Mutating a nanobody against heme-degrading monooxygenase HmoA

Target, HmoA from Pseudomonadota: MIATIWRFRVRPEMATEFARAYGPRGDWVHLFERAPGYAGTELLKLHGEPATWLTIDRWQSEAHYAHAKASLADEYAALDRRCEAYTYDETWLGLHTVID

Starting nanobody, numbered sequentially along its chain: QVQLVESGGGLVQPGGSLRLSCAASGFDFSAYAMNWVRQPPGKGLEWVSGIAKRNGQTTYADSVEGRFTIIRDNDKKMVYLQMTSLKTEDTAVYYCAKDPWPGFPFPGYLGYLDSEGQGTQVTVSS

A model of the two together, with the target as the first chain:
């Protein structure tokens, strides 16, 4: 099991749209669940910093994640362009091994 | 039609410097993370460096960190790799690649990167 983590700075006026798109029943989950090995997304909001949110996306293996990146690339790019207006910053926090 | 054209390679001595360029066309350049990958003689692809599409976040392979600098110019649709303190193990064909999916490449992903160019040869000989 691996996890990818992103940190976002969300525009206050777009917070509802961001939460809808990035949440566990949102547009990103609907895209990712088409790929084998997708294991869910958590959307987290940082206490005390209302603009700061994290996503944690889980994949069964690096190989599943690599295949998803290749097979969904164009649809990912299209959705990402539609979502750019929700945030003013995004930071990659890395690829992690999930320790059970 | 997507094109990535690498240039700026050449023959240099160890300790030398080169600046590689990648000219992009045929796609929305600002919508993609950009990467440099390389293929040493007789070996598979290695990831070298990446630069994020929005905040300019950069990452480097351990073997090049502190010696190489990746730069992007969205207005000119260019990616550069400034290489300094070159070593013989830096000898390779260098390719730029676009990646619509944010995050930096890992070994299992390199074969899926969208590399459209011929690459540029860098030769470091003592």
């Amino acid at each position: 099991m691996i996890a990818t983590i992103w940190r976002f700075r969300v525009r206050p006026e777009m917070a509802t749209e961001f939460a809808r798109a990035y949440g566990p029943r949102g547009d990103w989950v609907h895209l990712f669940e088409r790929a084998p090995g997708y294991a869910g997304t958590e959307l987290l909001k940082l206490h005390g910093e209302p603009a700061t949110w994290l996503t944690i996306d889980r994949w069964q293996s690096e190989a599943h994640y690599a295949h998803a990146k290749a097979s969904l690339a164009d649809e990912y790019a299209a959705l990402d362009r539609r979502c750019e207006a929700y945030t003013y910053d995004e930071t990659w926090l890395g690829l992690h091994t999930v320790i059970d | 039609q997507v094109q990535l054209v690498e240039s700026g390679g050449g023959l240099v001595q160890p300790g030398g410097s080169l600046r590689l360029s990648c000219a992009a066309s045929g796609f929305d350049f600002s919508a993609y993370a950009m990467n440099w990958v390389r293929q040493p003689p007789g070996k598979g692809l290695e990831w070298v460096s990446g630069i994020a599409k929005r905040n300019g976040q950069t990452t480097y392979a351990d073997s090049v960190e502190g010696r190489f600098t990746i730069i992007r110019d969205n207005d000119k649709k260019m990616v550069y790799l400034q290489m300094t303190s070159l070593k013989t193990e830096d000898t390779a064909v260098y390719y730029c690649a676009k990646d619509p999916w944010p995050g930096f490449p890992f070994p299992g992903y390199l074969g899926y990167l969208d590399s459209e160019g011929q690459g540029t040869q860098v030769t470091v000989s003592s």

All structures and binding outcomes here are computer predictions, not measurements.

Step 1. Problem: Judge the binder's P102→F variant: does predicted binding drop? Solution: No, it climbs sharply. Proline rests against target W6 and Y76, whereas phenylalanine meets W6 and W92, probably a better fit for an aromatic ring. Binder R54 also trades its hydrogen bonds with target T87 for salt bridges to D80 and E84. This variant becomes the parent, the design on which further mutations are made and judged.

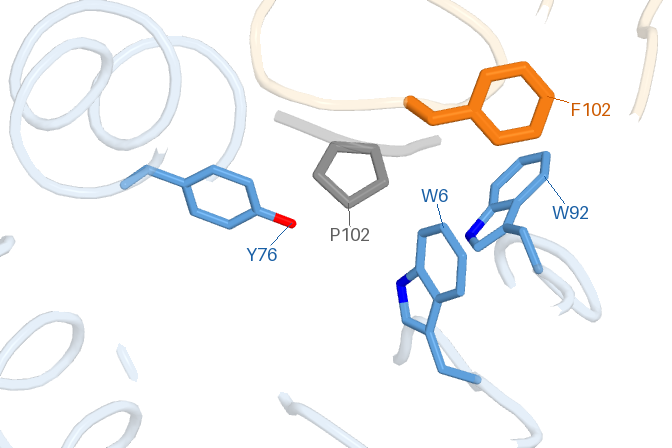
P102→F, with the old side chain gray, the new one orange, and target W6, Y76 and W92 blue. The close-ups each come from a single predicted structure, whose polar contacts are dashed; the text follows the consensus of the predictions, so the two can differ.

Step 2. Problem: Does F106→R do anything to predicted binding at all? Solution: Yes, it weakens it greatly. Phenylalanine lies against target E62, Y65 and L95, while arginine retains only E62 and forms no salt bridge with it. Despite the nearby acid, this patch seems to need a nonpolar partner. The parent keeps F106.

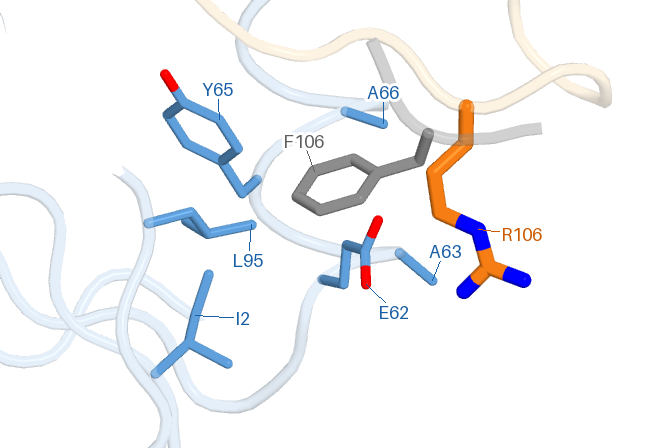
F106→R beside target E62, Y65, A66 and L95.

Step 3. Problem: Identify the impact of W101→F on modelled binding strength. Solution: It decreases steeply. Tryptophan nestles among the target's helical residues F32, Y65, K69 and Y76 and donates a hydrogen bond to the K69 backbone. Phenylalanine, smaller and without a ring NH, loses that bond along with F32 and Y65, suggesting that aromatic character alone is insufficient. W101 stays.

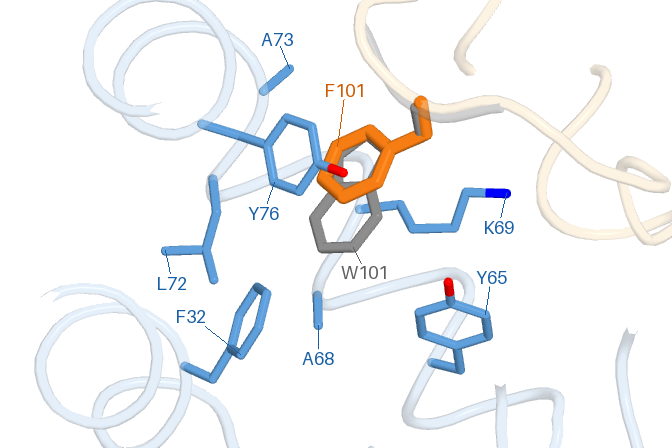
W101→F among target F32, Y65, K69 and Y76.

Step 4. Problem: Judge the F102→W variant: is binding expected to drop? Solution: Yes, by a wide margin. Tryptophan reaches target W6 and W92 just as phenylalanine does, but binder Q57 and T59 no longer rest against W92. The bulkier ring may disturb the fit of these neighbours. The parent retains F102.

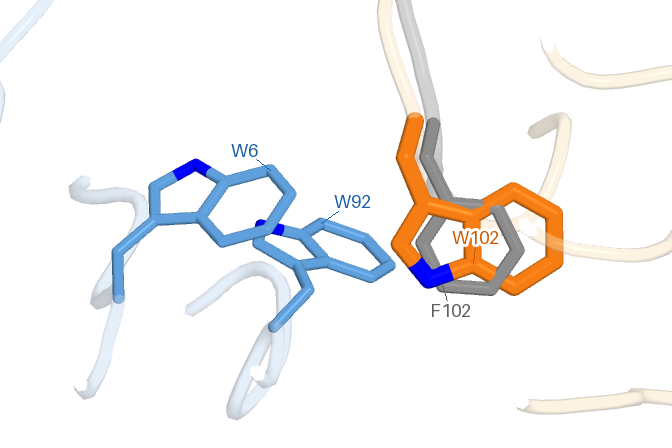
F102→W next to target W6 and W92.

Step 5. Problem: Does Q57→Y change computed binding at all? Solution: Yes, it makes it much weaker. Glutamine lies along W92, on a target strand, and hydrogen-bonds to its backbone. Tyrosine loses the bond and only grazes that residue. A slim, flexible amide probably reaches the backbone more easily than a rigid ring can. The mutation is discarded.

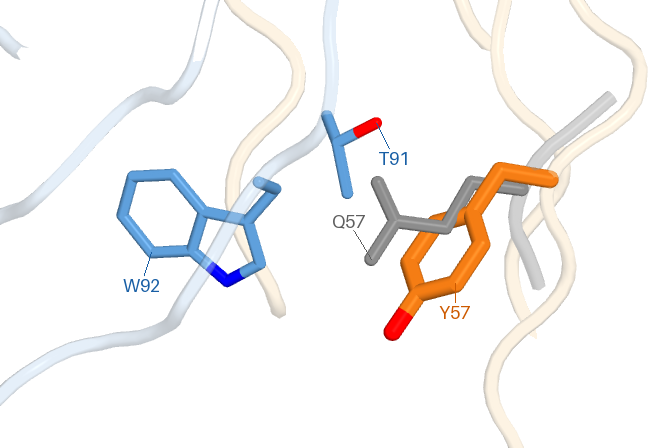
Q57→Y alongside target T91 and W92.

Step 6. Problem: Identify the effect of W101→S on predicted binding strength. Solution: It falls heavily. Serine keeps contact with target Y76 but gives up F32, Y65 and K69, including the backbone hydrogen bond. So short a side chain presumably leaves much of the tryptophan's space empty. The parent is unchanged.

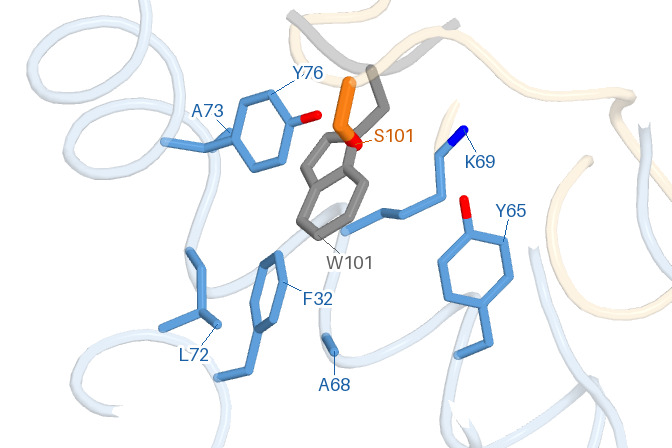
W101→S with target F32, Y65, K69 and Y76.

Step 7. Problem: Judge the F102→D variant: does modelled binding drop? Solution: Yes, it drops. Aspartate still touches target W6, but it loses W92 and sits near the negative charge of target E90. Lost aromatic packing and charge repulsion are both plausible costs. F102 remains in the parent.

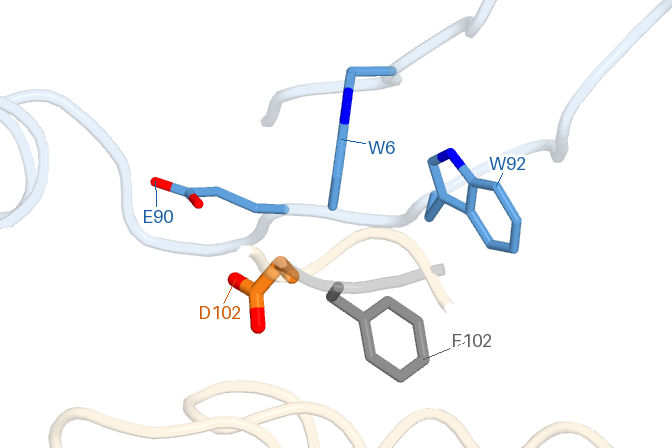
F102→D near target W6, E90 and W92.

Step 8. Problem: Does Q57→W do anything to predicted binding? Solution: Yes, it weakens it severely. Tryptophan covers target T91 and W92 but lacks glutamine's hydrogen bond to the W92 backbone. Both aromatic replacements lose that bond and fare badly, which suggests that extra surface is a poor substitute for it. Q57 is kept.

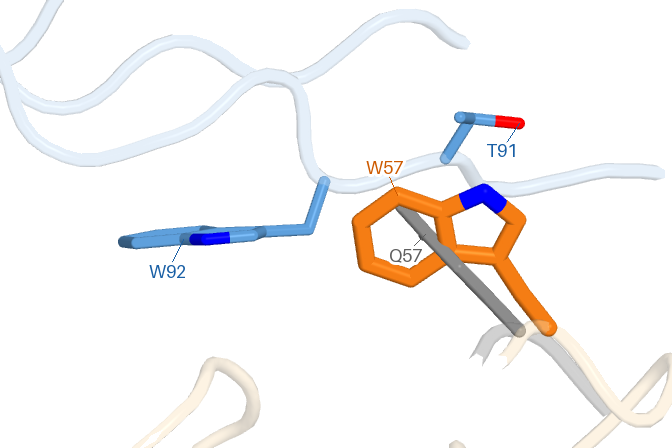
Q57→W beside target T91 and W92.

Step 9. Problem: Identify the impact of P100→F on computed binding strength. Solution: It decreases sharply. Proline sits against A73 and A77 of a target helix, while phenylalanine contacts K69, A73 and Y76. Binder W101 loses its hydrogen bond to the target K69 backbone, and binder R54 its salt bridges to target D80 and E84. Compact, rigid proline may hold the loop in a favorable shape, and the parent keeps it.

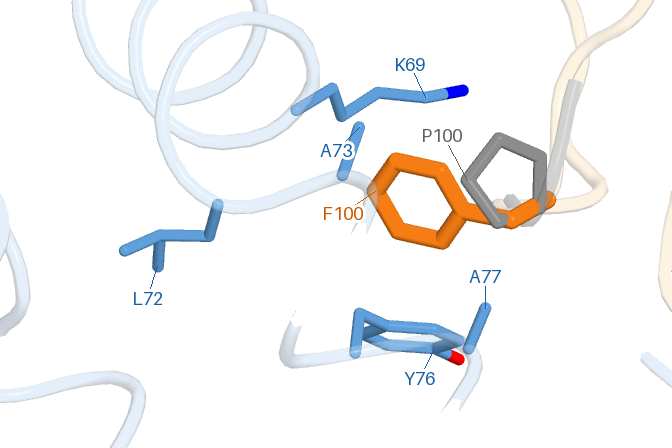
P100→F with target K69, A73, Y76 and A77.

Step 10. Problem: Judge the W101→D variant: does predicted binding drop? Solution: Yes, though less than with phenylalanine or serine. Aspartate loses target F32 and the bond to the K69 backbone, but forms a salt bridge with K69 and a hydrogen bond with Y65. These polar contacts may partly repay the loss of the large ring. The parent still carries W101.

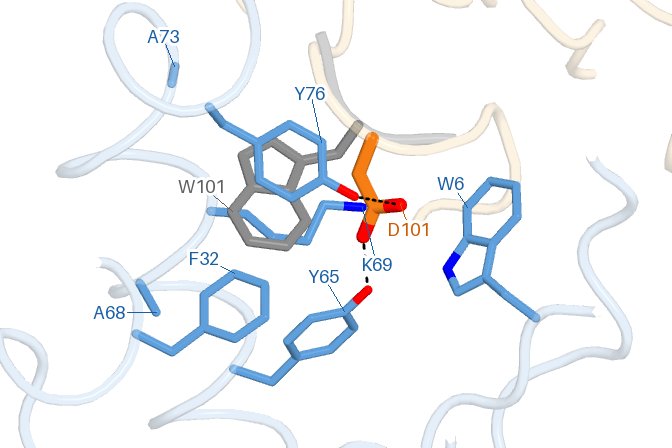
W101→D among target F32, Y65, K69 and Y76.

Step 11. Problem: Do K53→N and N55→Y together do anything to modelled binding? Solution: Yes, they strengthen it. At binder position 53, a salt bridge with target D80 becomes a hydrogen bond. At 55, asparagine's bond to the target E90 backbone gives way to a tyrosine that stretches along Y88, D89 and E90 and hydrogen-bonds to the side chain and backbone of T87. This step cannot divide the credit between the mutations, and both enter the new parent.

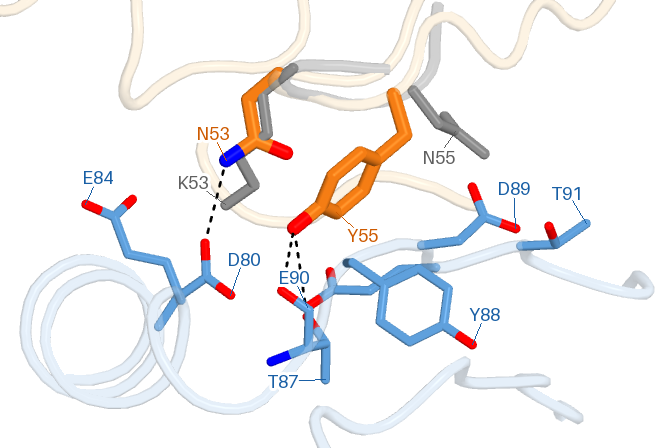
K53→N and N55→Y with target D80, T87, Y88, D89 and E90.

Step 12. Problem: Identify the joint impact of N53→V and Y112→R on predicted binding strength. Solution: It decreases greatly. Valine's nonpolar side chain cannot keep asparagine's hydrogen bond to target D80. Arginine touches only target A70, where tyrosine spans A66 and A70, small nonpolar residues well suited to a flat ring. Either loss could be responsible, and neither mutation is kept.

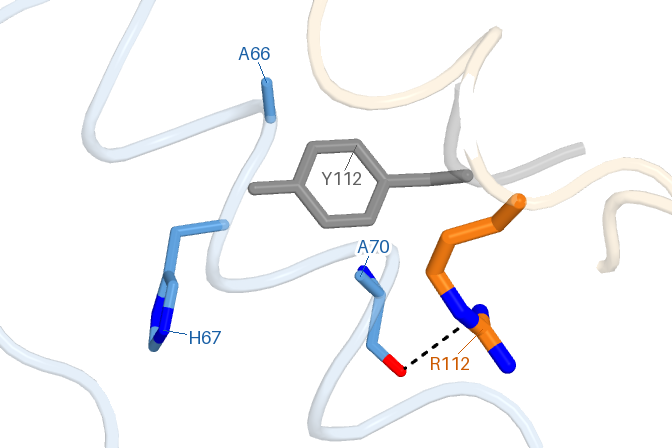
Y112→R beside target A66, H67 and A70.

Step 13. Problem: Judge the Y55→N reversion: does computed binding drop? Solution: Yes, it drops. Asparagine recovers its bond to the target E90 backbone but surrenders tyrosine's bonds to T87 and its packing along Y88 to E90. Binder N53 also loses its bond to target D80, and binder D28 its salt bridge to target R81. The reversion indicates that Y55 contributes in its own right, so it stays.

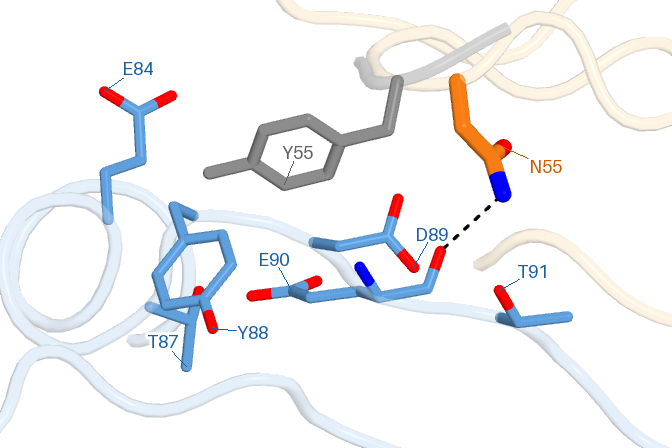
Y55→N alongside target T87, Y88, D89 and E90.

Step 14. Problem: Does G108→V do anything to predicted binding at all? Solution: Not really, it is about neutral. Glycine only brushes target A66, and valine finds no lasting partner on the target. The position appears peripheral, with room for a side chain but little for valine to grip. The parent keeps G108.

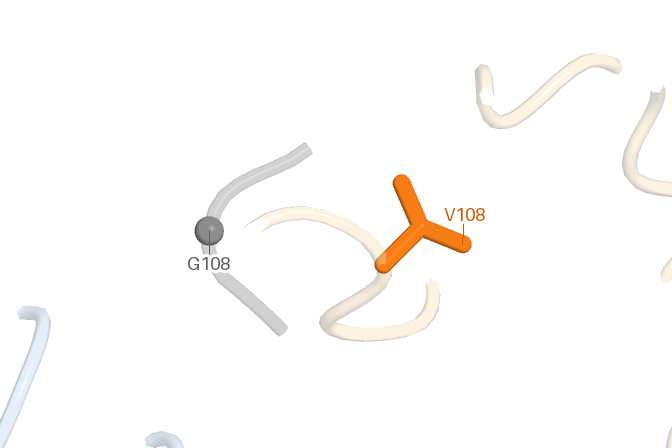
G108→V, with the old binder overlaid on the new pose and no target residue near enough to draw.

Step 15. Problem: Identify the impact of F104→P on modelled binding strength. Solution: It increases. Phenylalanine makes only glancing contact with target W92, whereas proline settles against it. Binder W101 now hydrogen-bonds to the backbone of target K69, while losing its own backbone's bond to K69 and its contact with A68. Proline may steady the loop in a shape that fits the target. This variant becomes the parent.

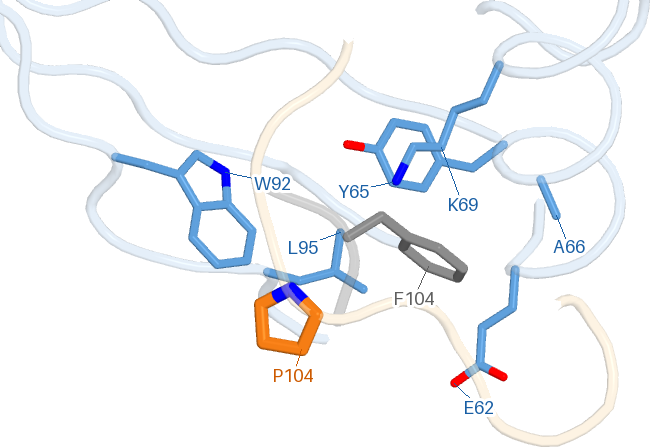
F104→P with target Y65, K69, W92 and L95.

Step 16. Problem: Judge Y55→N in the parent that carries P104: does predicted binding drop? Solution: Yes, and this time steeply. Tyrosine's contacts from target T87 to E90 again shrink to a bond with the E90 backbone, and binder N53 again loses its bond to target D80. Binder P100 also slips from target Y76, though the contacts do not clearly explain the larger penalty. Y55 is retained.

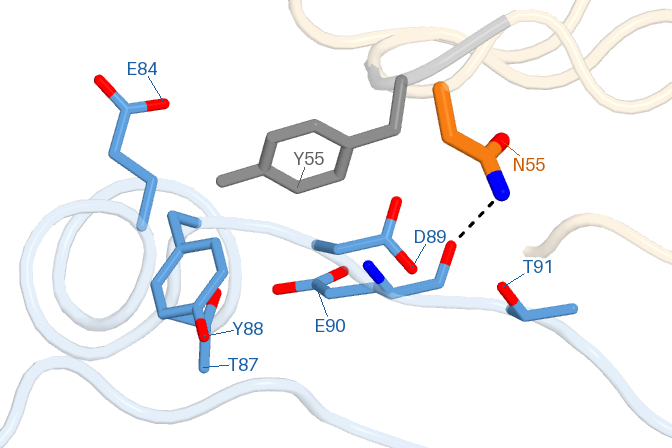
Y55→N near target E84, T87, Y88, D89 and E90.

Step 17. Problem: Do G103→H and Y112→F together change computed binding? Solution: Yes, they weaken it greatly. Glycine hardly reaches target W92, while histidine contacts Y65, K69 and W92 and hydrogen-bonds to K69. Phenylalanine adds target A66 and H67 to tyrosine's contact with A70. However, binder W101 loses its bond to the target K69 backbone, and binder Y55 its bond to the target T87 side chain. These losses may outweigh the gains, but neither mutation can be blamed alone. Both are dropped.

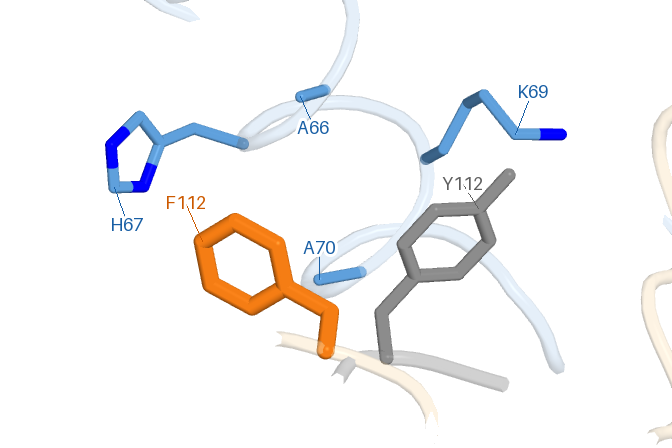
Y112→F beside target A66, H67, K69 and A70.

Step 18. Problem: Identify the impact of F106→M on predicted binding strength. Solution: It is essentially unaffected. Methionine preserves phenylalanine's contacts with target E62, Y65 and L95 and adds A66. Set beside the arginine result, this suggests that the site needs nonpolar bulk, with or without a ring. The parent keeps F106.

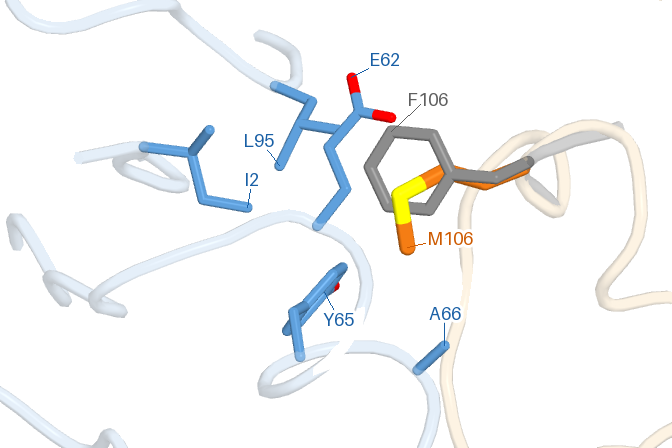
F106→M among target E62, Y65, A66 and L95.

The best design overall comes from step 15. It carries K53→N, N55→Y, P102→F and F104→P, and is predicted to bind far better than the starting nanobody, with a confidently modelled interface.

Final sequence: QVQLVESGGGLVQPGGSLRLSCAASGFDFSAYAMNWVRQPPGKGLEWVSGIANRYGQTTYADSVEGRFTIIRDNDKKMVYLQMTSLKTEDTAVYYCAKDPWFGPPFPGYLGYLDSEGQGTQVTVSS

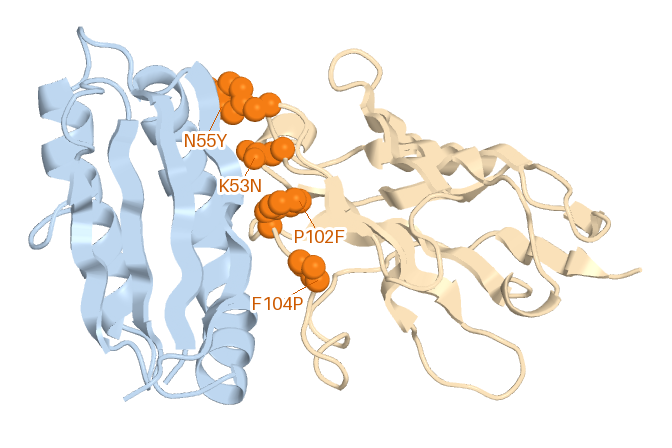
The whole final complex, with the target pale blue, the binder pale orange, and side chains that differ from the start as orange spheres.

Against HmoA, the predictions favor a largely nonpolar binding loop with closely fitted side chains. Binder W101 fills the space among target F32, Y65, K69 and Y76 while bonding to the K69 backbone. At binder position 102, phenylalanine suits target W6 and W92 better than proline, tryptophan or aspartate does. Binder positions 100 and 104 favor proline over phenylalanine, and 106 accepts phenylalanine or methionine against target Y65 and L95.

Along the target's strand, the predictions favor side chains that combine packing with hydrogen bonds to the backbone: binder Y55 at target T87 to E90, and binder Q57 at target W92. Binder N53 and R54 meet nearby target acids, although their separate contributions are untested. The predictions argue against shrinking binder W101, placing aromatic rings at 57 or 100, or introducing aspartate at 102 or arginine at 106. They also counsel caution wherever new contacts come at the expense of existing hydrogen bonds.